Nanobody replacements against a sigma-70 region 2 protein

The surface this nanobody covers is mostly helical, with aromatic and aliphatic side chains set among charged and polar ones. It belongs to an RNA polymerase sigma-70 region 2 domain-containing protein from Dyadobacter. All structures and binding outcomes here are computed, and none has been measured.

Target sequence: MHGTVVVITLGHSHSYMRDEFHFTQQQLELGLKANQRAAFEYFYDLHSPALYGIICKIVPDREKASEILQEAFIEFWQKIRLYDAKSGTIFRWALHIARRIAMERAKDKLPVT

Starting nanobody: DVQLVESGGGLVQPGGSLRLSCAYSGSTVFIISIDWYRQAPGKERELVAGIGILDDDDADSTNYADSVKGRFTISRDSAKNTVYLQMNSLKPEDTAVYYCNARWAFRSIRADYWGQGTQVTVSS

Numbering runs sequentially along each chain, with no antibody scheme. Each mutant is made from, and compared with, the best design so far, called the incumbent.

If we change the binder's F to L at position 30 in CDR1 and S to N at position 108 in CDR3, do we lose predicted affinity? Yes, it falls. Leucine stays hydrophobic but lacks the ring, and asparagine adds an amide. Neither the start nor this mutant can be placed reliably on the target, so contacts cannot explain the loss.

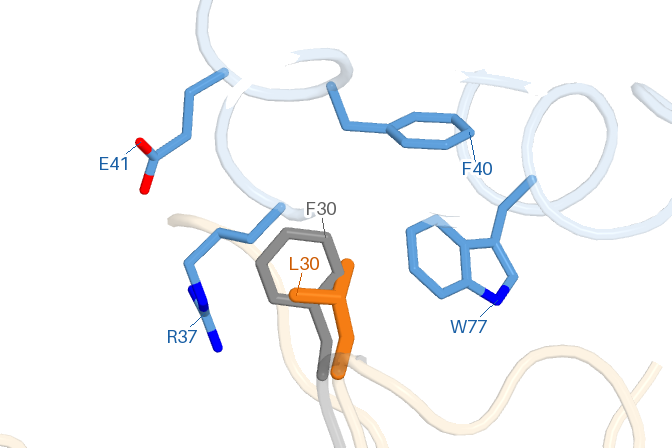
F to L at position 30 near target R37, F40, E41 and W77, with the old side chain gray, the new one orange and target residues blue. Throughout, dashed lines are the polar contacts of just the one model drawn; the text follows the consensus of the predictions, so the two can differ.

Answer with up, down, or flat: how does S to G at position 27 in CDR1 affect predicted binding? Down. Glycine removes the hydroxyl and may loosen the loop, but the binding geometry remains uncertain.

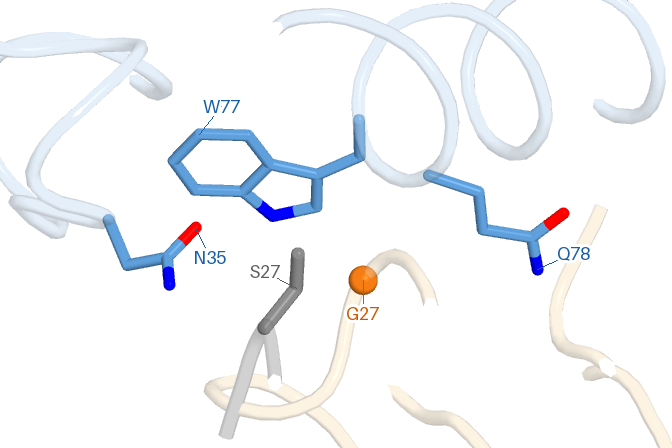
S to G at position 27, with target N35, W77 and Q78.

How do F to S at position 30 and F to L at position 106 in CDR3 change modelled affinity? They probably lower it. Each loop gives up an aromatic ring, and without a dependable complex the two losses cannot be weighed.

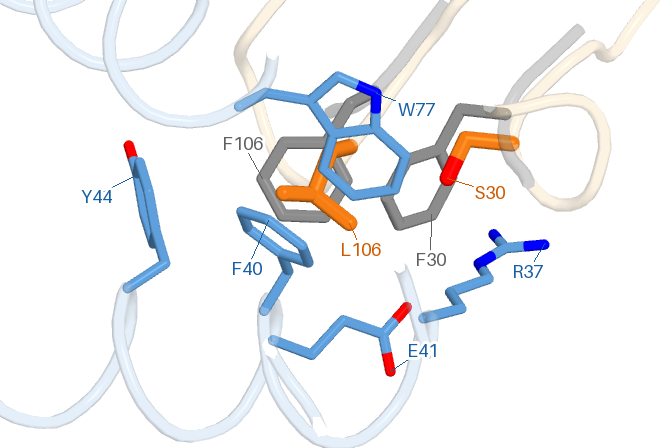
F to S at position 30 and F to L at position 106, with target F40, E41, Y44 and W77.

Is S to Y at position 27 predicted to strengthen or weaken binding? To weaken it. A large ring fails to help, just as removing the side chain does, and no trustworthy contacts show why.

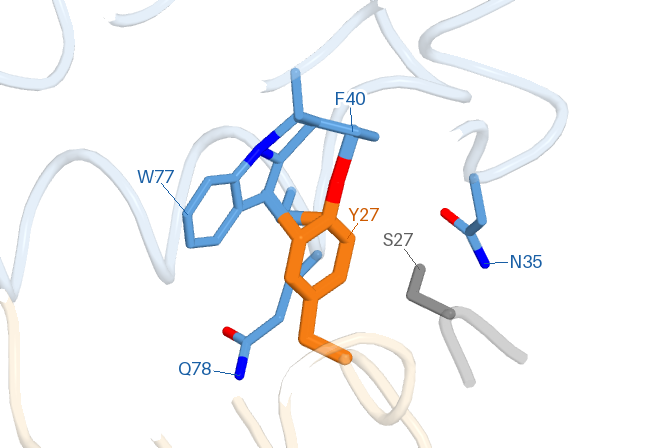
S to Y at position 27, with target N35, F40, W77 and Q78.

If the binder carried F to W at position 30 and I to S at position 109 in CDR3, would its predicted binding get stronger? No, it would weaken. One loop gains bulk while the other loses a hydrophobic side chain, and the placement stays unresolved.

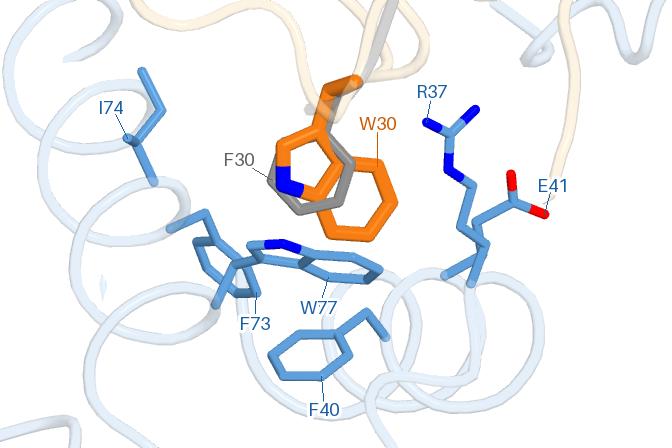
F to W at position 30, overlaid in the mutant's pose near target F40, F73 and W77.

Would R to L at position 107 with S to R at position 108 be expected to mature affinity? No, predicted affinity erodes. The pair moves a positive charge one step along CDR3, but the models are too uncertain to supply a cause.

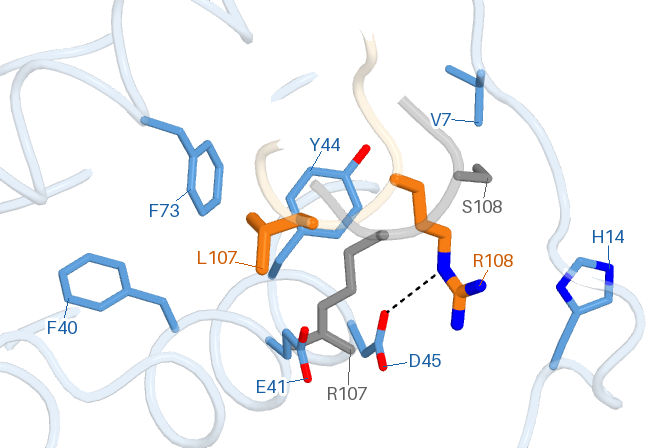
R to L at position 107 and S to R at position 108, overlaid in the mutant's pose near target E41, Y44 and D45.

If we change F to W at position 30 and I to V at position 109, do we lose predicted affinity? Yes, it falls, and the start remains the incumbent. Even beside the conservative valine, tryptophan brings no gain, though neither replacement is tested alone and the contacts are unsettled.

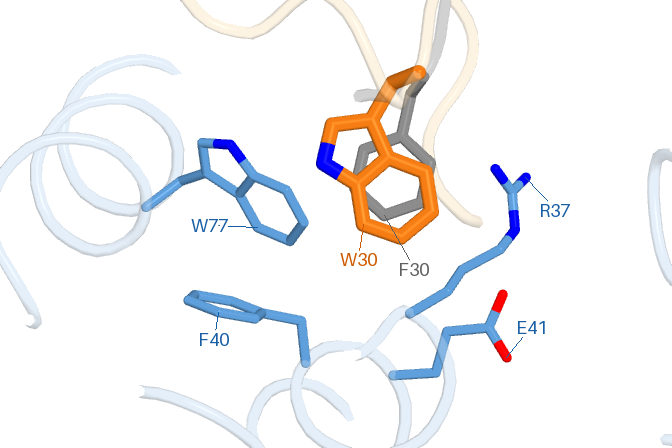
F to W at position 30, overlaid in the mutant's pose near target R37, F40, E41 and W77.

Up, down, or flat: how do S to N at position 27 and A to W at position 111 in CDR3 affect predicted binding? Up, and both carry forward. The nanobody now takes a well-defined position. Its N27 hydrogen-bonds to target N35 and rests against that residue and target W77, while its W111 covers target I74. An amide suits a polar partner and an indole suits an aliphatic one, so either replacement could contribute.

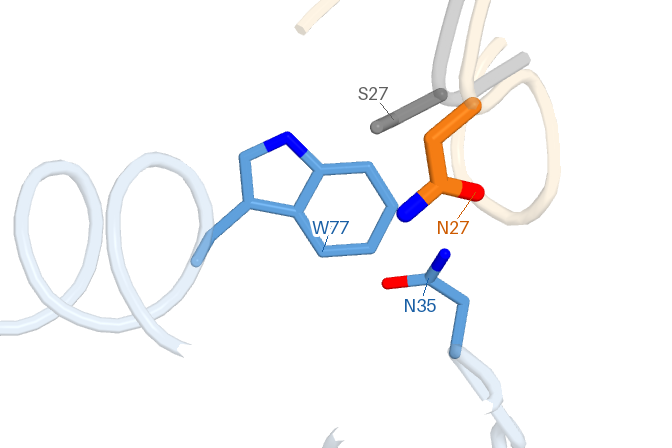
S to N at position 27, overlaid in the mutant's pose near target N35 and W77.

How do F to Y at position 106 and R to L at position 110, both in CDR3, change modelled affinity? They probably lower it greatly. In the incumbent, F106 lies against target F40, E41 and Y44, whereas R110 only grazes target I74. The mutant has no reliable placement. A poorly accommodated hydroxyl is one possible cause, but the lost charge may also matter.

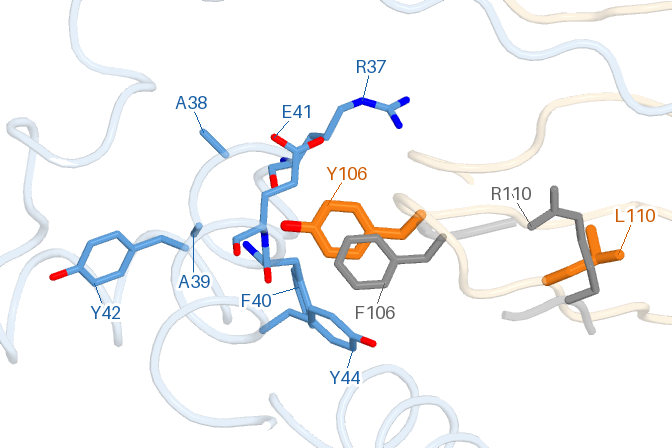
F to Y at position 106 and R to L at position 110, overlaid in the incumbent's pose near target F40, E41 and Y44.

Is I to P at position 109 predicted to strengthen or weaken binding? To weaken it. Binder I109 nestles against target Q70, F73 and I74, and with proline the complex becomes uncertain. Proline reaches less far and restricts the backbone, so it plausibly disturbs both the hydrophobic contact and the loop's shape.

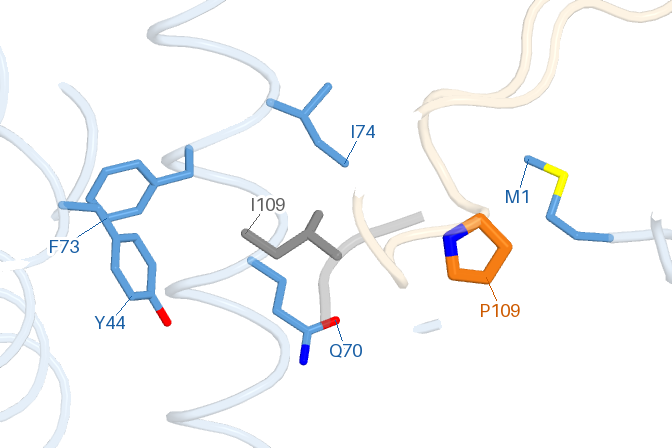
I to P at position 109, overlaid in the incumbent's pose near target Q70, F73 and I74.

If the binder carried F to N at position 30 and Y to F at position 113 in CDR3, would its predicted binding get stronger? No, it would weaken sharply. The incumbent's F30 sits among target R37, F40 and W77, and its Y113 hydrogen-bonds to that same tryptophan. The mutant loses its defined placement. A small polar amide seems a poor substitute among aromatic rings, although this pair cannot separate the two effects.

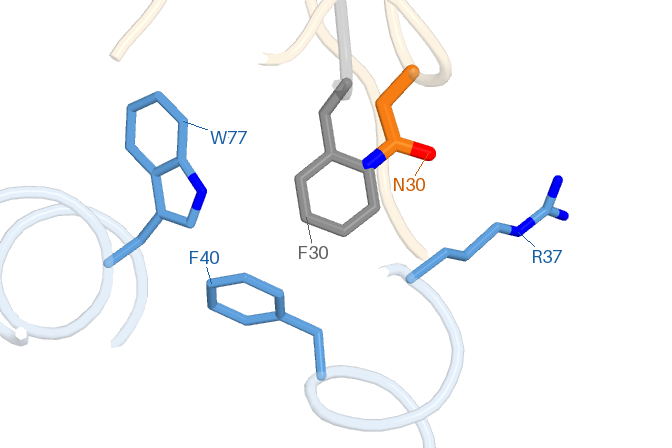
F to N at position 30, with target R37, F40 and W77.

Would F to V at position 30 alone be expected to mature affinity? No, predicted affinity erodes. The complex again becomes uncertain. Valine is hydrophobic but probably too short to span target R37, F40 and W77 as the phenyl ring does.

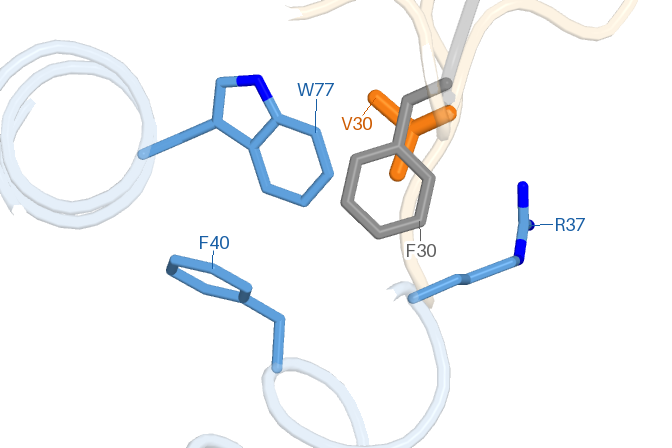
F to V at position 30, with target R37, F40 and W77.

If we change S to Q at position 108 and Y to F at position 113, do we lose predicted affinity? No, we gain it, and both join the incumbent. Binder S108 only brushes target Q70, and Q108 has no lasting partner. Position 113 trades its hydrogen bond for packing against target W77 and Q78.

The nanobody also shifts. Its V2 meets target W77, its W104 meets target F73, and its V29 backbone hydrogen bond moves from target R37 to W77, while its F106 leaves target F40. Removing the hydroxyl may permit this reseating, but glutamine could also act through the loop's shape.

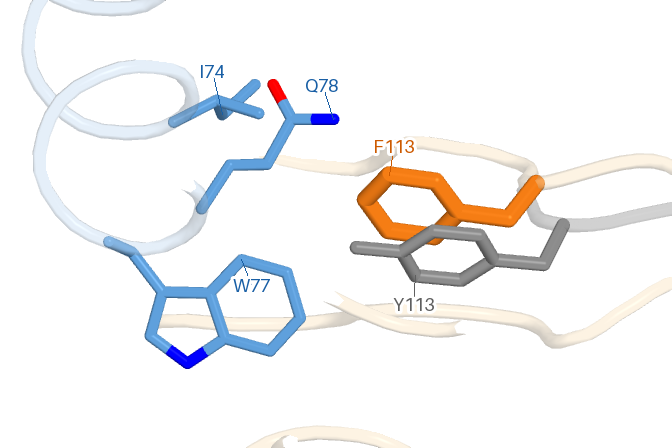
Y to F at position 113, with target I74, W77 and Q78.

Up, down, or flat: how does W to Y at position 104 in CDR3 affect predicted binding? Up by a large margin, making this mutant the incumbent. Tryptophan touches target F73, I74 and W77, while tyrosine keeps only W77. Elsewhere, binder N27 gains a hydrogen bond to the backbone of target W77, and binder V29 settles against target F40 and W77. The smaller ring may let CDR1 seat better, outweighing its own lost contacts.

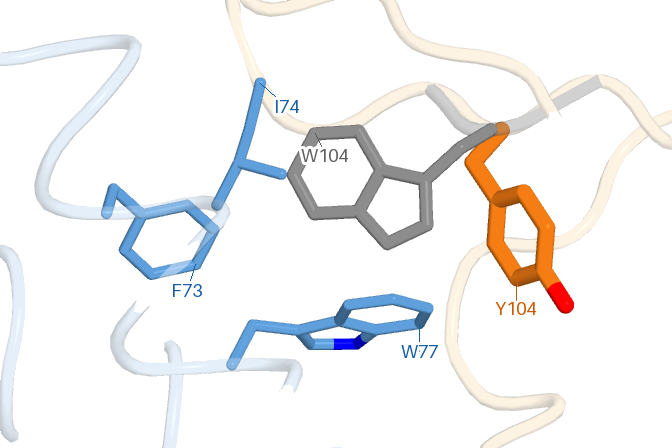
W to Y at position 104, with target F73, I74 and W77.

How does N to S at position 27 change modelled affinity? It probably leaves it about unchanged, so the incumbent keeps N27. Serine still touches target W77 but loses the contact with target N35 and the hydrogen bonds to both. Those bonds appear to add little, perhaps because water can replace them. This hints that W111 matters more in the earlier pair, although the background now differs.

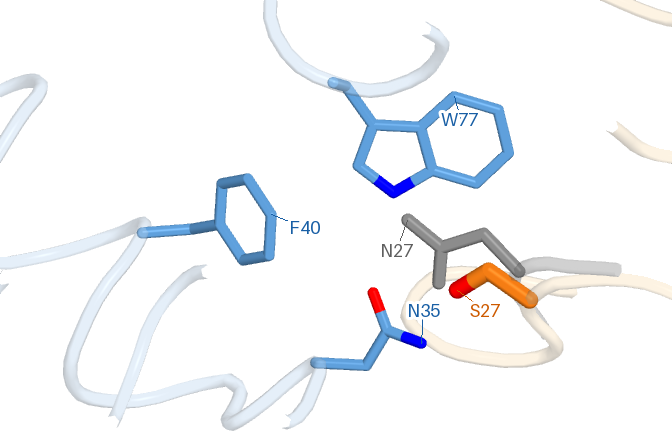
N to S at position 27, with target N35, F40 and W77.

Is Y to F at position 104 predicted to strengthen or weaken binding? To strengthen it, and F104 carries forward. The ring now reaches target F73 and I74 as well as W77. Binder V2 gains a backbone hydrogen bond to target Q78, and binder F30 and I31 meet target E41 and W77 respectively, though binder V29 and W111 give up some packing. This hydrophobic patch seems to prefer a single ring without a hydroxyl to bury.

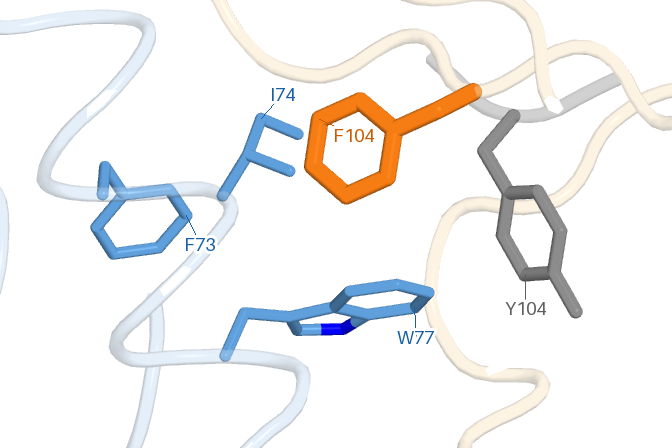
Y to F at position 104, with target F73, I74 and W77.

If the binder carried F to W at position 104 and F to I at position 106, would its predicted binding get stronger? No, it would weaken greatly. Position 104 loses target F73, while position 106 keeps target E41 but exchanges Y44 and F73 for F40. Binder V2 and N27 lose hydrogen bonds involving backbone, despite new contacts at binder D1 and F30. Extra bulk and a missing ring may both spoil the fit around target F73.

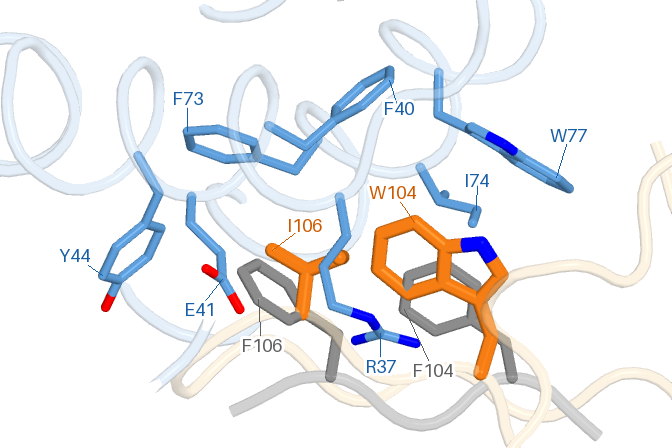
F to W at position 104 and F to I at position 106, with target F40, Y44, F73 and W77.

Would F to L at position 30 with F to W at position 104 be expected to mature affinity? No, predicted affinity erodes severely. Both incumbent phenylalanines touch target W77, linking it to target F40 on one side and F73 and I74 on the other. The mutant cannot be placed reliably. The result fits a preference for phenyl rings at both positions without apportioning the loss.

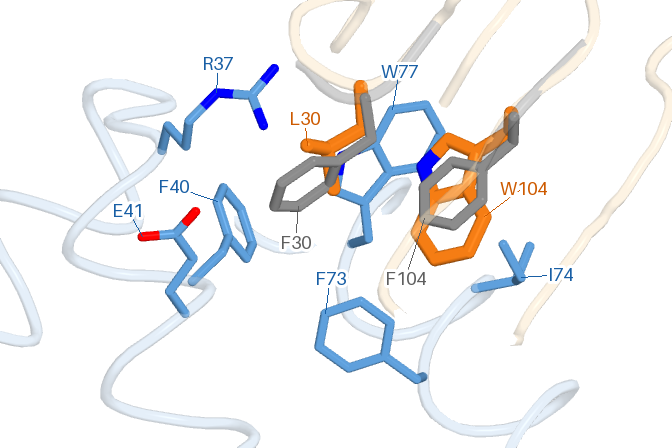
F to L at position 30 and F to W at position 104, overlaid in the incumbent's pose near target F40, F73, I74 and W77.

The best design carries S to N at position 27, W to F at position 104, S to Q at position 108, A to W at position 111 and Y to F at position 113. Its modelled interface is well defined, and its predicted binding is far better than the start's.

Final nanobody: DVQLVESGGGLVQPGGSLRLSCAYSGNTVFIISIDWYRQAPGKERELVAGIGILDDDDADSTNYADSVKGRFTISRDSAKNTVYLQMNSLKPEDTAVYYCNARFAFRQIRWDFWGQGTQVTVSS

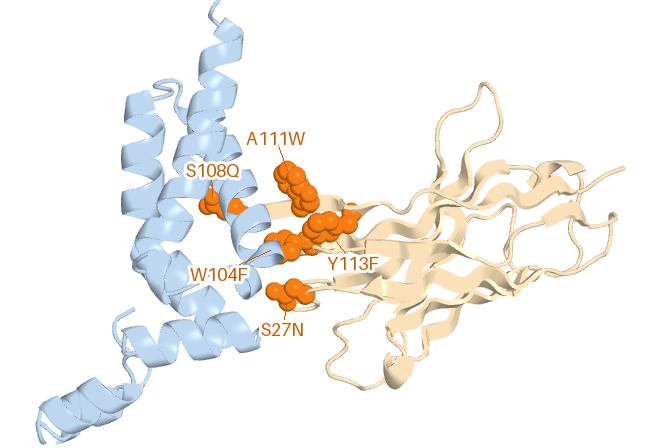
The final complex, with the target pale blue, the binder pale orange and side chains that differ from the start as orange spheres.

The predictions favor a binder that surrounds target W77 and covers the neighboring F40, Y44, F73 and I74 with well-fitted hydrophobic side chains. Binder F30 and F104 have the clearest support, followed by the branched I109. Aromatic F106, W111 and F113 extend the cover, although their evidence comes from paired replacements. Binder V2, V29 and I31 also gather around target W77, and binder R107 forms a salt bridge with target D45. Position 27 accepts a small polar side chain, either asparagine or serine.

The predictions discourage replacing F30, putting tryptophan at position 104 or proline at position 109, and, in the starting background, using glycine or tyrosine at position 27. Mutants that alter F106 or R107 also fare poorly, though always alongside another change. On this surface, ring size and fit appear to matter more than added bulk or side-chain hydrogen bonds.